# Shaping a minibinder against human Ficolin-1

We start with a helical minibinder of 82 residues, lying against the fibrinogen C-terminal domain of human Ficolin-1. Its second helix runs across a surface made largely of loops, with the third helix alongside.

Here is the target: QSCATGPRNCKDLLDRGYFLSGWHTIYLPDCRPLTVLCDMDTDGGGWTVFQRRMDGSVDFYRDWAAYKQGFGSQLGEFWLGNDNIHALTAQGSSELRVDLVDFEGNHQFAKYKSFKVADEAEKYKLVLGAFVGGSAGNSLTGHNNNFFSTKDQDNDVSSSNCAEKFQGAWWYADCHASNLNGLYLMGPHESYANGINWSAAKGYKYSYKVSEMKVRPA

And here is our starting binder: SVLARFRLDLFDFAMELIADPKLDADEIDNESLDFGHKFYEANPEITGDQFLDIMKEFLAAHREYVKTGGFDAFEEFRLKDQ

Folding the sequences together gives this model.
């Protein structure tokens, strides 16, 4: 496959008849090949997954360099990398879907009309369109236009380091309504707001079993 | 107006939290942001930009309160759009 004829994203793969979820090579706008997880089952399929939590096997309390390049395992949990997420979302318009599963097996989701992550020079700023809907409610719009922060690069609007305080990496404001890159605390937790939290759904003291963040051309 | 209602409801919510000595400033801000999201979802005439502007103004008022102990910035926030 060459860049000229290769698939651009998981929706392109779906349109070409690849209808089973799994890992595929796509070509980013700068012609870099990238192996990504495609979700071909959820909400009509064609989703390129950039974040997955499922079992706590991967440490997500990582530094700026790790979040920039990506980390984790194709067989488990991962972050695709902020440079890759930028390249994937910079041109055109991508919708965002967040899928959450609690420890009782209940599924919830949130969808946004558009989602873009700026480049590193703009500190991977979140540019988020309107909340479309979903059973999880909206815990991301208040993060719009904030910079990405990690424990070693504090770009938030708080006097404290939100990434250190809430043990994650996110587009922290002062500080968060969601923390999907937080600690894998396995359901209810006594500590405040440092788990895999989505405040509108289960509040600041419940850490989800599964979290997936994914994009598809709008 | 719905924006005036948003400011008043957010102010009232935050004042209850500020009265609780067990909550620190970041906890109050997180809870207020969640309250704001819920208000925004319930009031579709509010634009995303209006929501974000009000939350930014609220957070600035709270930072001033934490710094000075005074309520002047909160009072100004509460009365805007009245």
């Amino acid at each position: 496959q060459s860049c000229a004829t290769g698939p651009r994203n998981c929706k392109d793969l779906l349109d070409r008849g690849y209808f089973l979820s799994g890992w595929h090579t796509i070509y980013l706008p700068d012609c870099r090949p990238l192996t990504v997880l495609c979700d071909m089952d959820t909400d009509g399929g064609g989703w390129t997954v950039f974040q997955r939590r499922m079992d706590g096997s991967v440490d997500f309390y990582r530094d700026w360099a790790a979040y920039k390049q990506g980390f984790g395992s194709q067989l488990g949990e991962f972050w695709l990398g902020n440079d890759n997420i930028h390249a994937l979302t910079a041109q055109g318009s991508s919708e965002l879907r967040v899928d959450l599963v609690d420890f009782e097996g209940n599924h919830q989701f949130a969808k946004y009309k558009s989602f873009k992550v700026a480049d590193e020079a703009e500190k991977y700023k979140l540019v988020l369109g309107a909340f479309v809907g979903g059973s999880a409610g909206n815990s991301l719009t208040g993060h719009n236009n904030n910079f990405f922060s990690t424990k070693d690069q504090d770009n938030d609007v708080s006097s404290s380091n939100c990434a250190e305080k809430f043990q994650g990496a996110w587009w922290y404001a002062d500080c968060h309504a969601s923390n999907l890159n937080g600690l894998y605390l396995m359901g209810p937790h006594e500590s405040y707001a440092n788990g895999i939290n989505w405040s509108a759904a289960k509040g600041y003291k419940y850490s989800y079993k599964v979290s997936e963040m994914k994009v598809r051309p709008a | 107006s719905v924006l005036a209602r948003f400011r008043l409801d957010l102010f009232d919510f935050a004042m209850e939290l500020i009265a609780d000595p067990k909550l620190d400033a970041d906890e109050i801000d997180n809870e207020s942001l969640d309250f704001g999201h819920k208000f925004y979802e319930a009031n579709p005439e509010i634009t995303g930009d209006q929501f974000l502007d009000i939350m930014k103004e609220f957070l600035a008022a709270h930072r001033e309160y934490v710094k000075t102990g005074g309520f002047d910035a909160f009072e100004e926030f509460r009365l805007k759009d009245q």

At one end, the binder's D24 and D26 form salt bridges with target K165. In the middle, binder N30 hydrogen-bonds to the backbone of target C175 and H176. Farther along, helix 2 meets the target stretch from N138 to G142.

Every structure we discuss comes from a model, and every effect on binding is predicted from those structures, not measured. Each candidate is built on, and compared with, the best design so far, which we call the template.

## 1. D34A

We begin with D34A, and computed binding goes down sharply. In the template, this helix 2 aspartate hydrogen-bonds to target S199 and rests against Y204. Alanine is probably too short to do either, and the model cannot place the binder reliably.

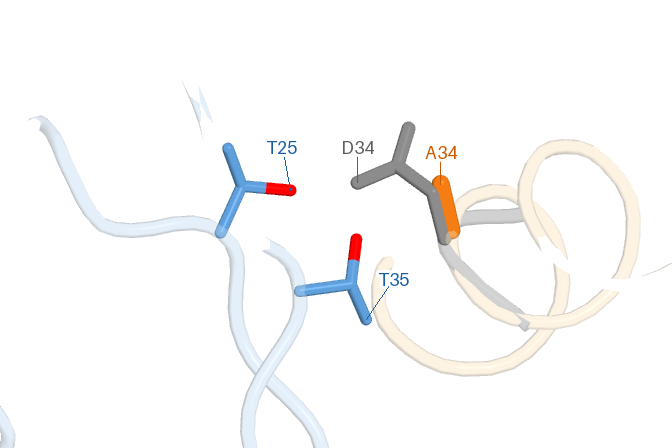
D34A near target T25 and T35, with the old binder laid onto the new pose, the old side chain gray, the new one orange and target residues blue. Dashes in these pictures mark polar contacts in a single prediction; a bond that most other predictions lack is treated as absent in the text.

## 2. D29N+L33F+E41Y+F51N

Next, D29N+L33F+E41Y+F51N scores far below the template. The original side chains meet the target at D174, H176/A177, G137/N138 and T141/G142, respectively. Added bulk on helix 2 or the lost ring on helix 3 could spoil the fit, but we have no dependable pose to check.

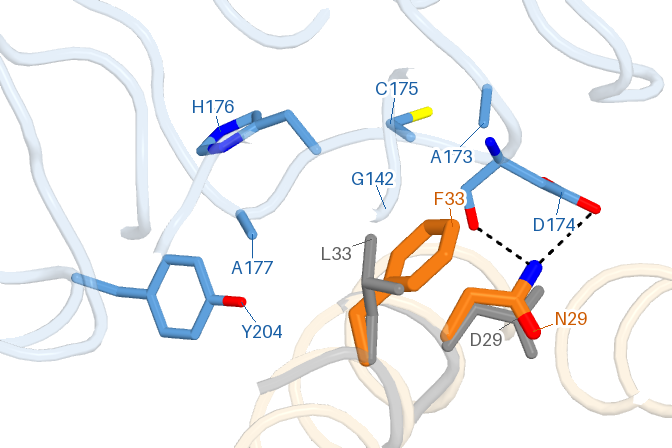
L33F and D29N beside target D174, H176 and A177.

## 3. F6L+D34A+H37N+Y40F

F6L+D34A+H37N+Y40F is predicted to diminish binding greatly. Binder F6 has no lasting target contact, H37 bonds to the backbone of target T141 and G142, and Y40 leans on T141. The new placement is uncertain, and D34A, already damaging alone, may be explanation enough.

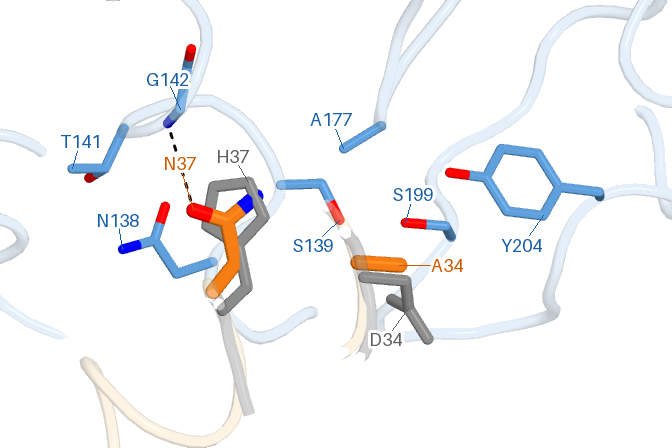
H37N and D34A with target T141, G142, S199 and Y204.

## 4. H37E

With H37E alone, computed binding falls steeply. Besides its backbone hydrogen bonds, the histidine lies against target N138 and S139. Glutamate replaces that ring with a flexible, negative side chain, but no trustworthy pose emerges to show why it fares badly in this setting.

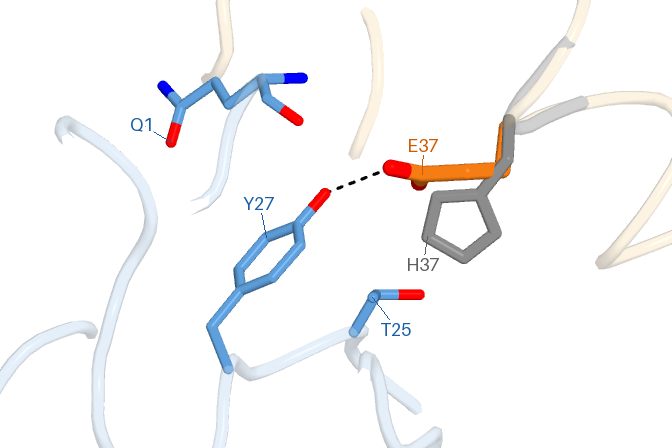
H37E near target Q1, T25 and Y27, with the old binder laid onto the new pose.

## 5. D26L

The substitution D26L scores far below the template. Near the start of helix 2, the aspartate pairs with target K165 and hydrogen-bonds to S158 and S160. Leucine offers neither charge nor polar atoms, which plausibly explains why the binder's position becomes uncertain.

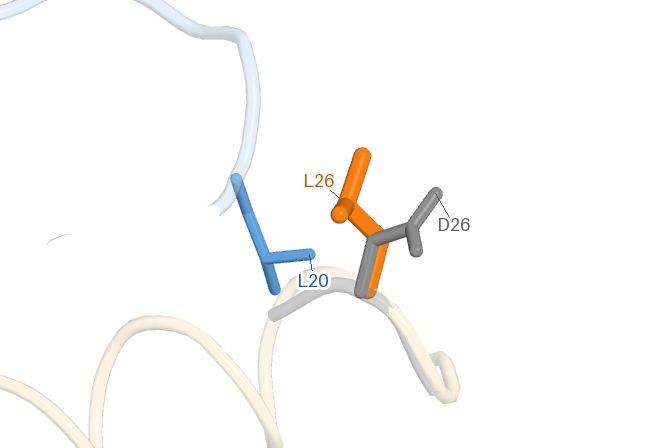
D26L near target L20, with the old binder laid onto the new pose.

## 6. E16K+P21D+D29T+H37N

E16K+P21D+D29T+H37N leaves computed binding about level. Binder positions 16 and 21 stay off the interface. At 29, threonine turns a like-charge encounter with target D174 into hydrogen bonding. At 37, asparagine keeps the bond to target G142 but loses histidine's other contacts, and binder R63 loses its salt bridge to D174. Gains and losses may cancel, and our template stands.

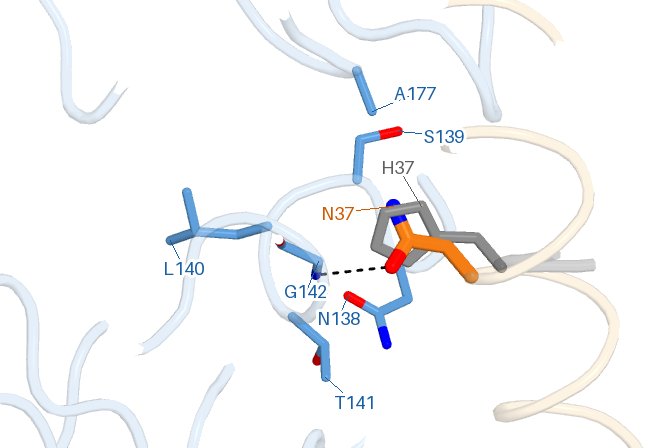
H37N beside the target stretch from N138 to G142.

## 7. D29S+D34H+H37E+G48Q

With D29S+D34H+H37E+G48Q, computed binding goes up, and this becomes our template. Binder S29 hydrogen-bonds to target D174, where two acids previously faced each other. Binder H34 preserves the contacts with target S199 and Y204, while E37 touches S139 and bonds to the G142 backbone. On helix 3, Q48 reaches target T141 and hydrogen-bonds to N144, which glycine did not.

Notice that H37E scores very poorly alone, so its effect evidently depends on its company. We cannot credit any single substitution.

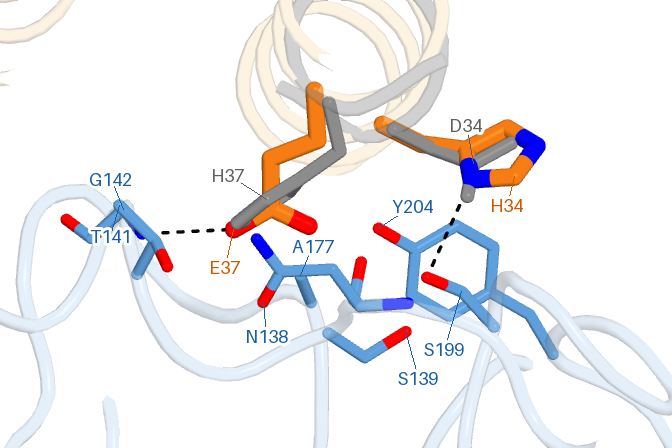
H37E and D34H with target S139, G142, S199 and Y204.

## 8. S29N+H34Y+E37V+L59R

S29N+H34Y+E37V+L59R sends computed binding far down. Binder N29 keeps the bond to target D174, and R59 settles against that same acid. However, tyrosine at 34 loses the hydrogen bond to target S199 and the contact with Y204, and valine at 37 gives up the bond to G142. These losses may contribute, though none is isolated.

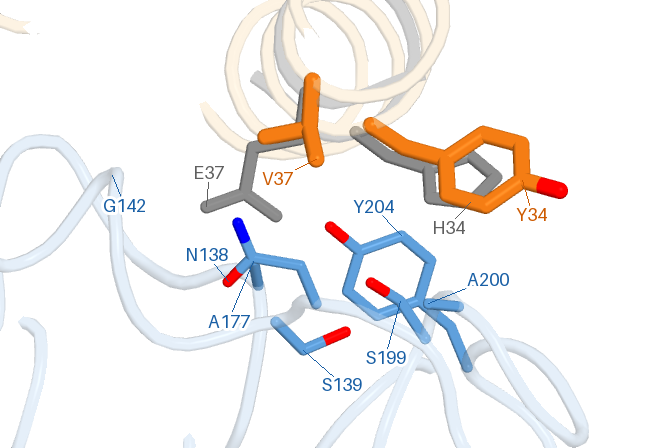
H34Y and E37V near target N138, S199, A200 and Y204.

## 9. L8E+L33W+L59S+G70S

For L8E+L33W+L59S+G70S, the prediction is much diminished binding. Binder positions 8 and 70 make no steady contact, and 59 only grazes target D174. On helix 2, leucine 33 nestles among target G142, H176 and A177, whereas tryptophan retains only G142. The large ring seems a poor fit for that space.

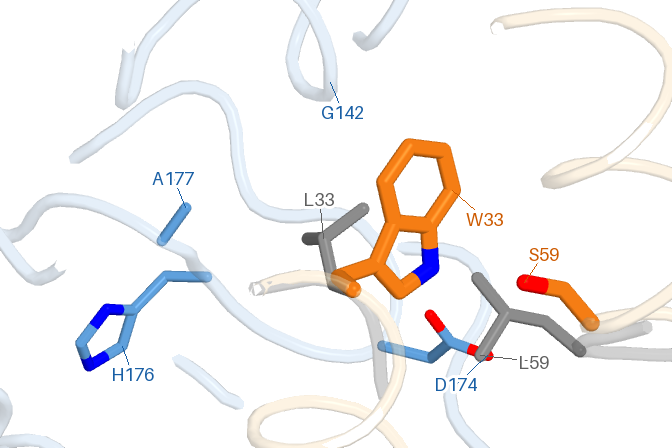
L33W and L59S with target G142, D174, H176 and A177.

## 10. F13K+I18L+E37L+Y40F

F13K+I18L+E37L+Y40F scores on a par with the template, which we keep. The helix 1 substitutions lie outside the interface. Leucine at 37 trades a hydrogen bond for packing against target S139 and T141. Phenylalanine at 40 still meets target T141, suggesting that the tyrosine hydroxyl matters little.

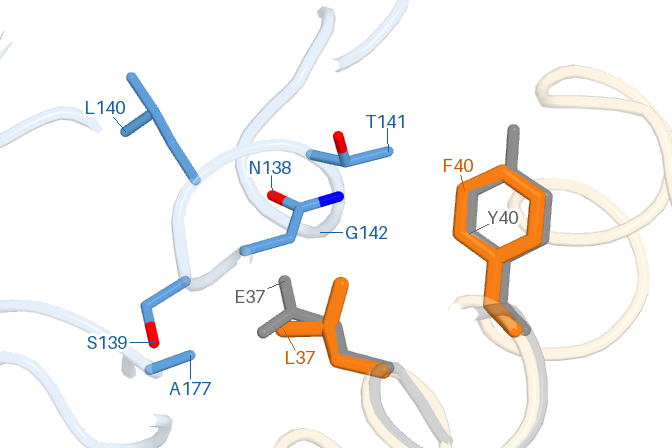
E37L and Y40F beside target S139, T141 and G142.

## 11. G70S

G70S makes no appreciable difference to computed binding, and we leave it behind. Neither residue at this loop position engages the target. Elsewhere, binder R63 gains packing around target V157, S158 and D174, while binder D26 loses its salt bridge to K165.

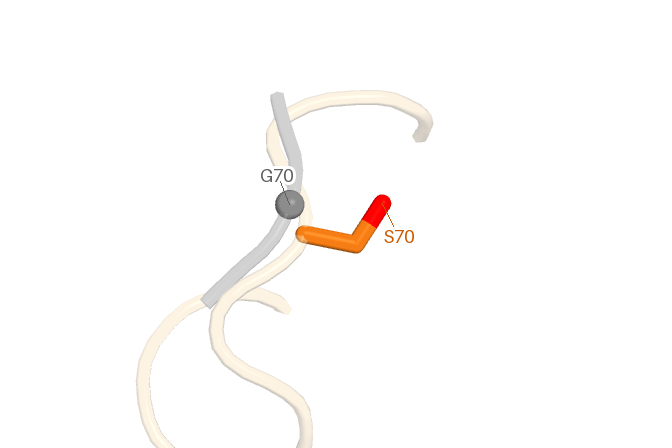
G70S, with no target residue close enough to be drawn.

## 12. S32A+Y40F+Q48E+L59R

Computed binding goes down with S32A+Y40F+Q48E+L59R. Binder position 32 stays out of contact, and 40 and 48 keep their partners. Arginine at 59 now lies against target V157 and D174, while D174 loses its hydrogen bond to binder S29 and its salt bridge to R63. Despite its complementary charge, the long side chain may be displacing useful partners.

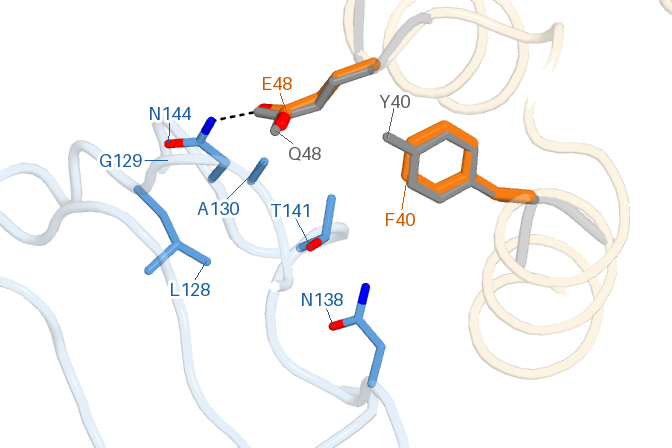
Q48E and Y40F near target L128, T141 and N144.

## 13. S1D+L33W+G70S+E76R

S1D+L33W+G70S+E76R scores below the template. Of these binder positions, only 33 steadily touches the target, and tryptophan again loses target H176 and A177. New hydrogen bonds around target S199 and A200 apparently fail to compensate. This strengthens the case against bulk at 33, although L33W never appears alone.

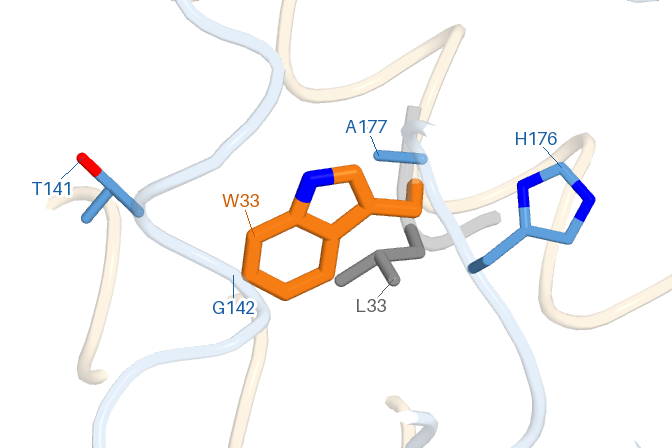
L33W among target T141, G142, H176 and A177.

## 14. N30V

N30V is predicted to diminish binding severely. This helix 2 asparagine bonds to the backbone of target C175 and H176 while sitting against Y192 and Y204. Valine has no amide for those bonds, and the model finds no convincing placement. We can infer that N30 is an anchor.

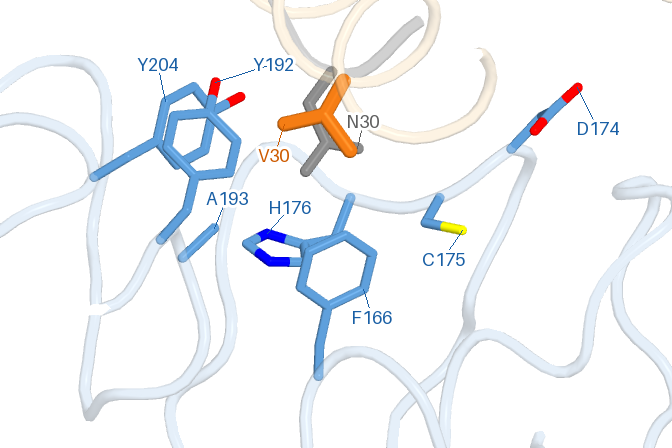
N30V with target C175, H176, Y192 and Y204.

## 15. M15F+I18L+H34M+E37N

M15F+I18L+H34M+E37N lands far below the template. The helix 1 positions remain clear of the target. Methionine at 34 keeps the packing but loses the hydrogen bond to target S199, and asparagine at 37 holds target G142 but releases S139. Binder S29 also loses its bond to target D174. A thinner polar network is a plausible cause.

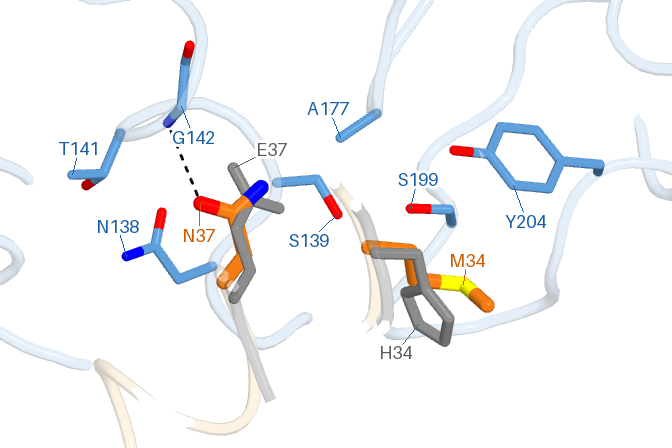
E37N and H34M near target S139, G142, S199 and Y204.

## 16. E37L

With E37L alone, computed binding edges up, and we carry it forward. Leucine gives up the bond to the target's G142 backbone and lies against S139 and T141. Added packing may just outweigh that loss, but the margin is slight, and candidate 10, with the same substitution, comes out level.

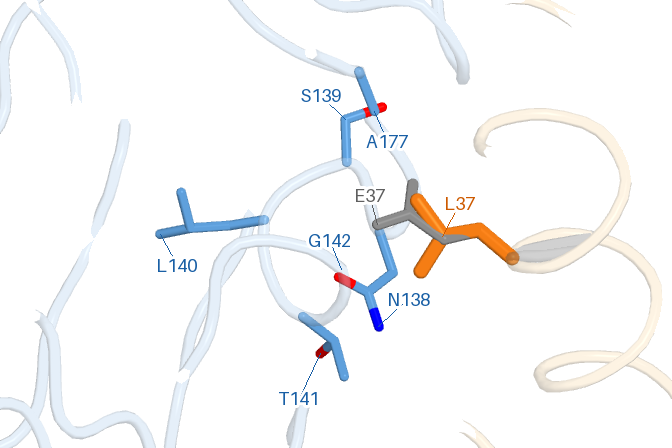
E37L beside target S139, T141 and G142.

## 17. L37E+E41D+L59S+F74L

L37E+E41D+L59S+F74L is predicted to boost binding, and becomes the template. Glutamate returns to 37, now bonding to the backbone of target L140, T141 and G142. Shorter side chains turn glancing contacts into hydrogen bonds: binder D41 with target N138, and binder S59 with target D174. Position 74 stays outside the interface.

Because glutamate by itself scores slightly below leucine, the accompanying substitutions probably supply the gain or help it seat better. We cannot separate their shares.

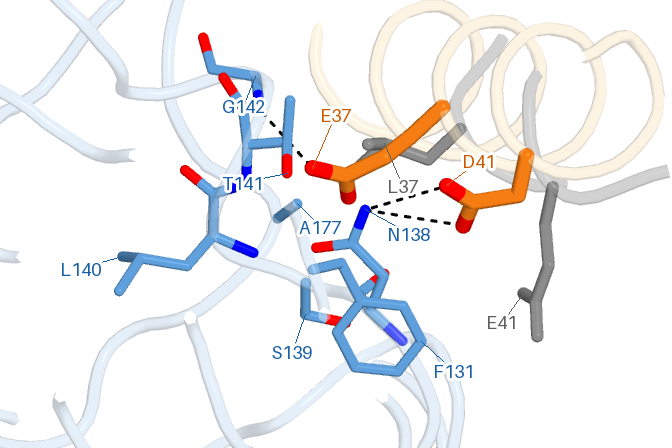
L37E and E41D with target N138, L140, T141 and G142.

## 18. E27W+N30L+E37S+S59H

With E27W+N30L+E37S+S59H, computed binding drops a long way. Binder W27 still meets target Y192. Leucine at 30 packs broadly but loses the bonds to the target's C175 and H176 backbone. Serine at 37 only brushes target N138, and histidine at 59 loses the hydrogen bond to target D174. Packing seems a poor substitute for these polar contacts.

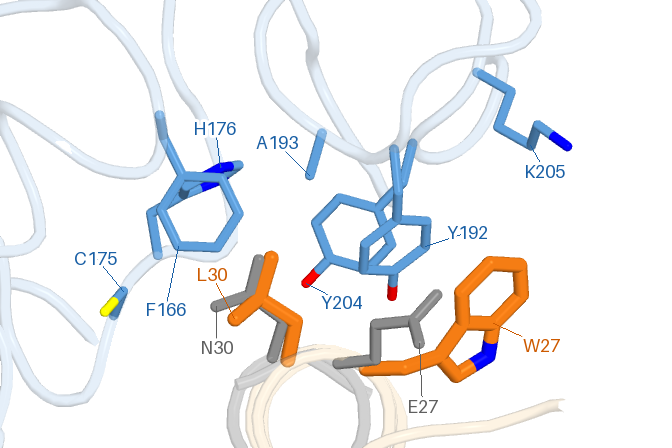
N30L and E27W near target C175, H176, Y192 and Y204.

## What this target wants

Our best design is candidate 17, which scores far above the start and has a confidently modelled interface. It carries D29S+D34H+H37E+E41D+G48Q+L59S+F74L.

Here is its sequence: SVLARFRLDLFDFAMELIADPKLDADEISNESLHFGEKFYDANPEITQDQFLDIMKEFSAAHREYVKTGGFDALEEFRLKDQ

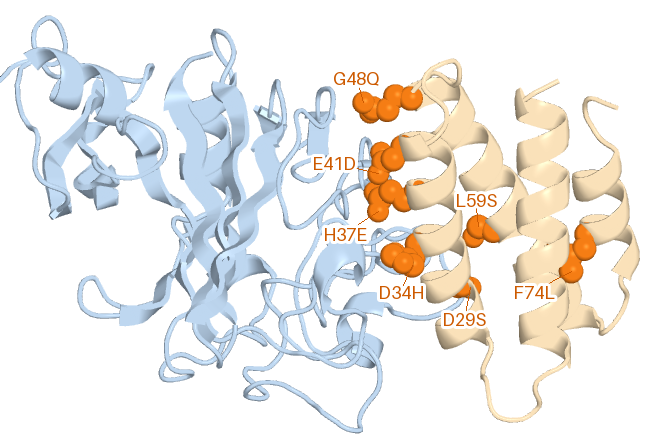
The whole final complex, with the target pale blue, the binder pale orange and side chains that differ from the start as orange spheres.

The predictions favor a largely polar face on helix 2. Single substitutions give the clearest evidence for three binder positions: aspartate at 26 for target K165 and S160, asparagine at 30 for the C175 and H176 backbone, and a side chain at 34, such as histidine or aspartate, that bonds to S199 while resting on Y204.

Combined substitutions suggest the rest. Target D174 is well served by small hydroxyl side chains at binder 29 and 59, with R63 supplying the opposite charge. Leucine fits at 33, aspartate at 41 reaches target N138, and glutamine at 48 reaches target N144. Binder Y40, F51 and L52 provide packing around target T141 and G142. Position 37 depends on context, accepting leucine for packing or, in suitable company, glutamate for backbone hydrogen bonds.

The predictions disfavor nonpolar replacements at binder 26, 30 and 34 and, less certainly, large rings at 33 or bulky residues at 59. Above all, they reward keeping the polar anchors and surrounding them with side chains just long enough to reach a partner.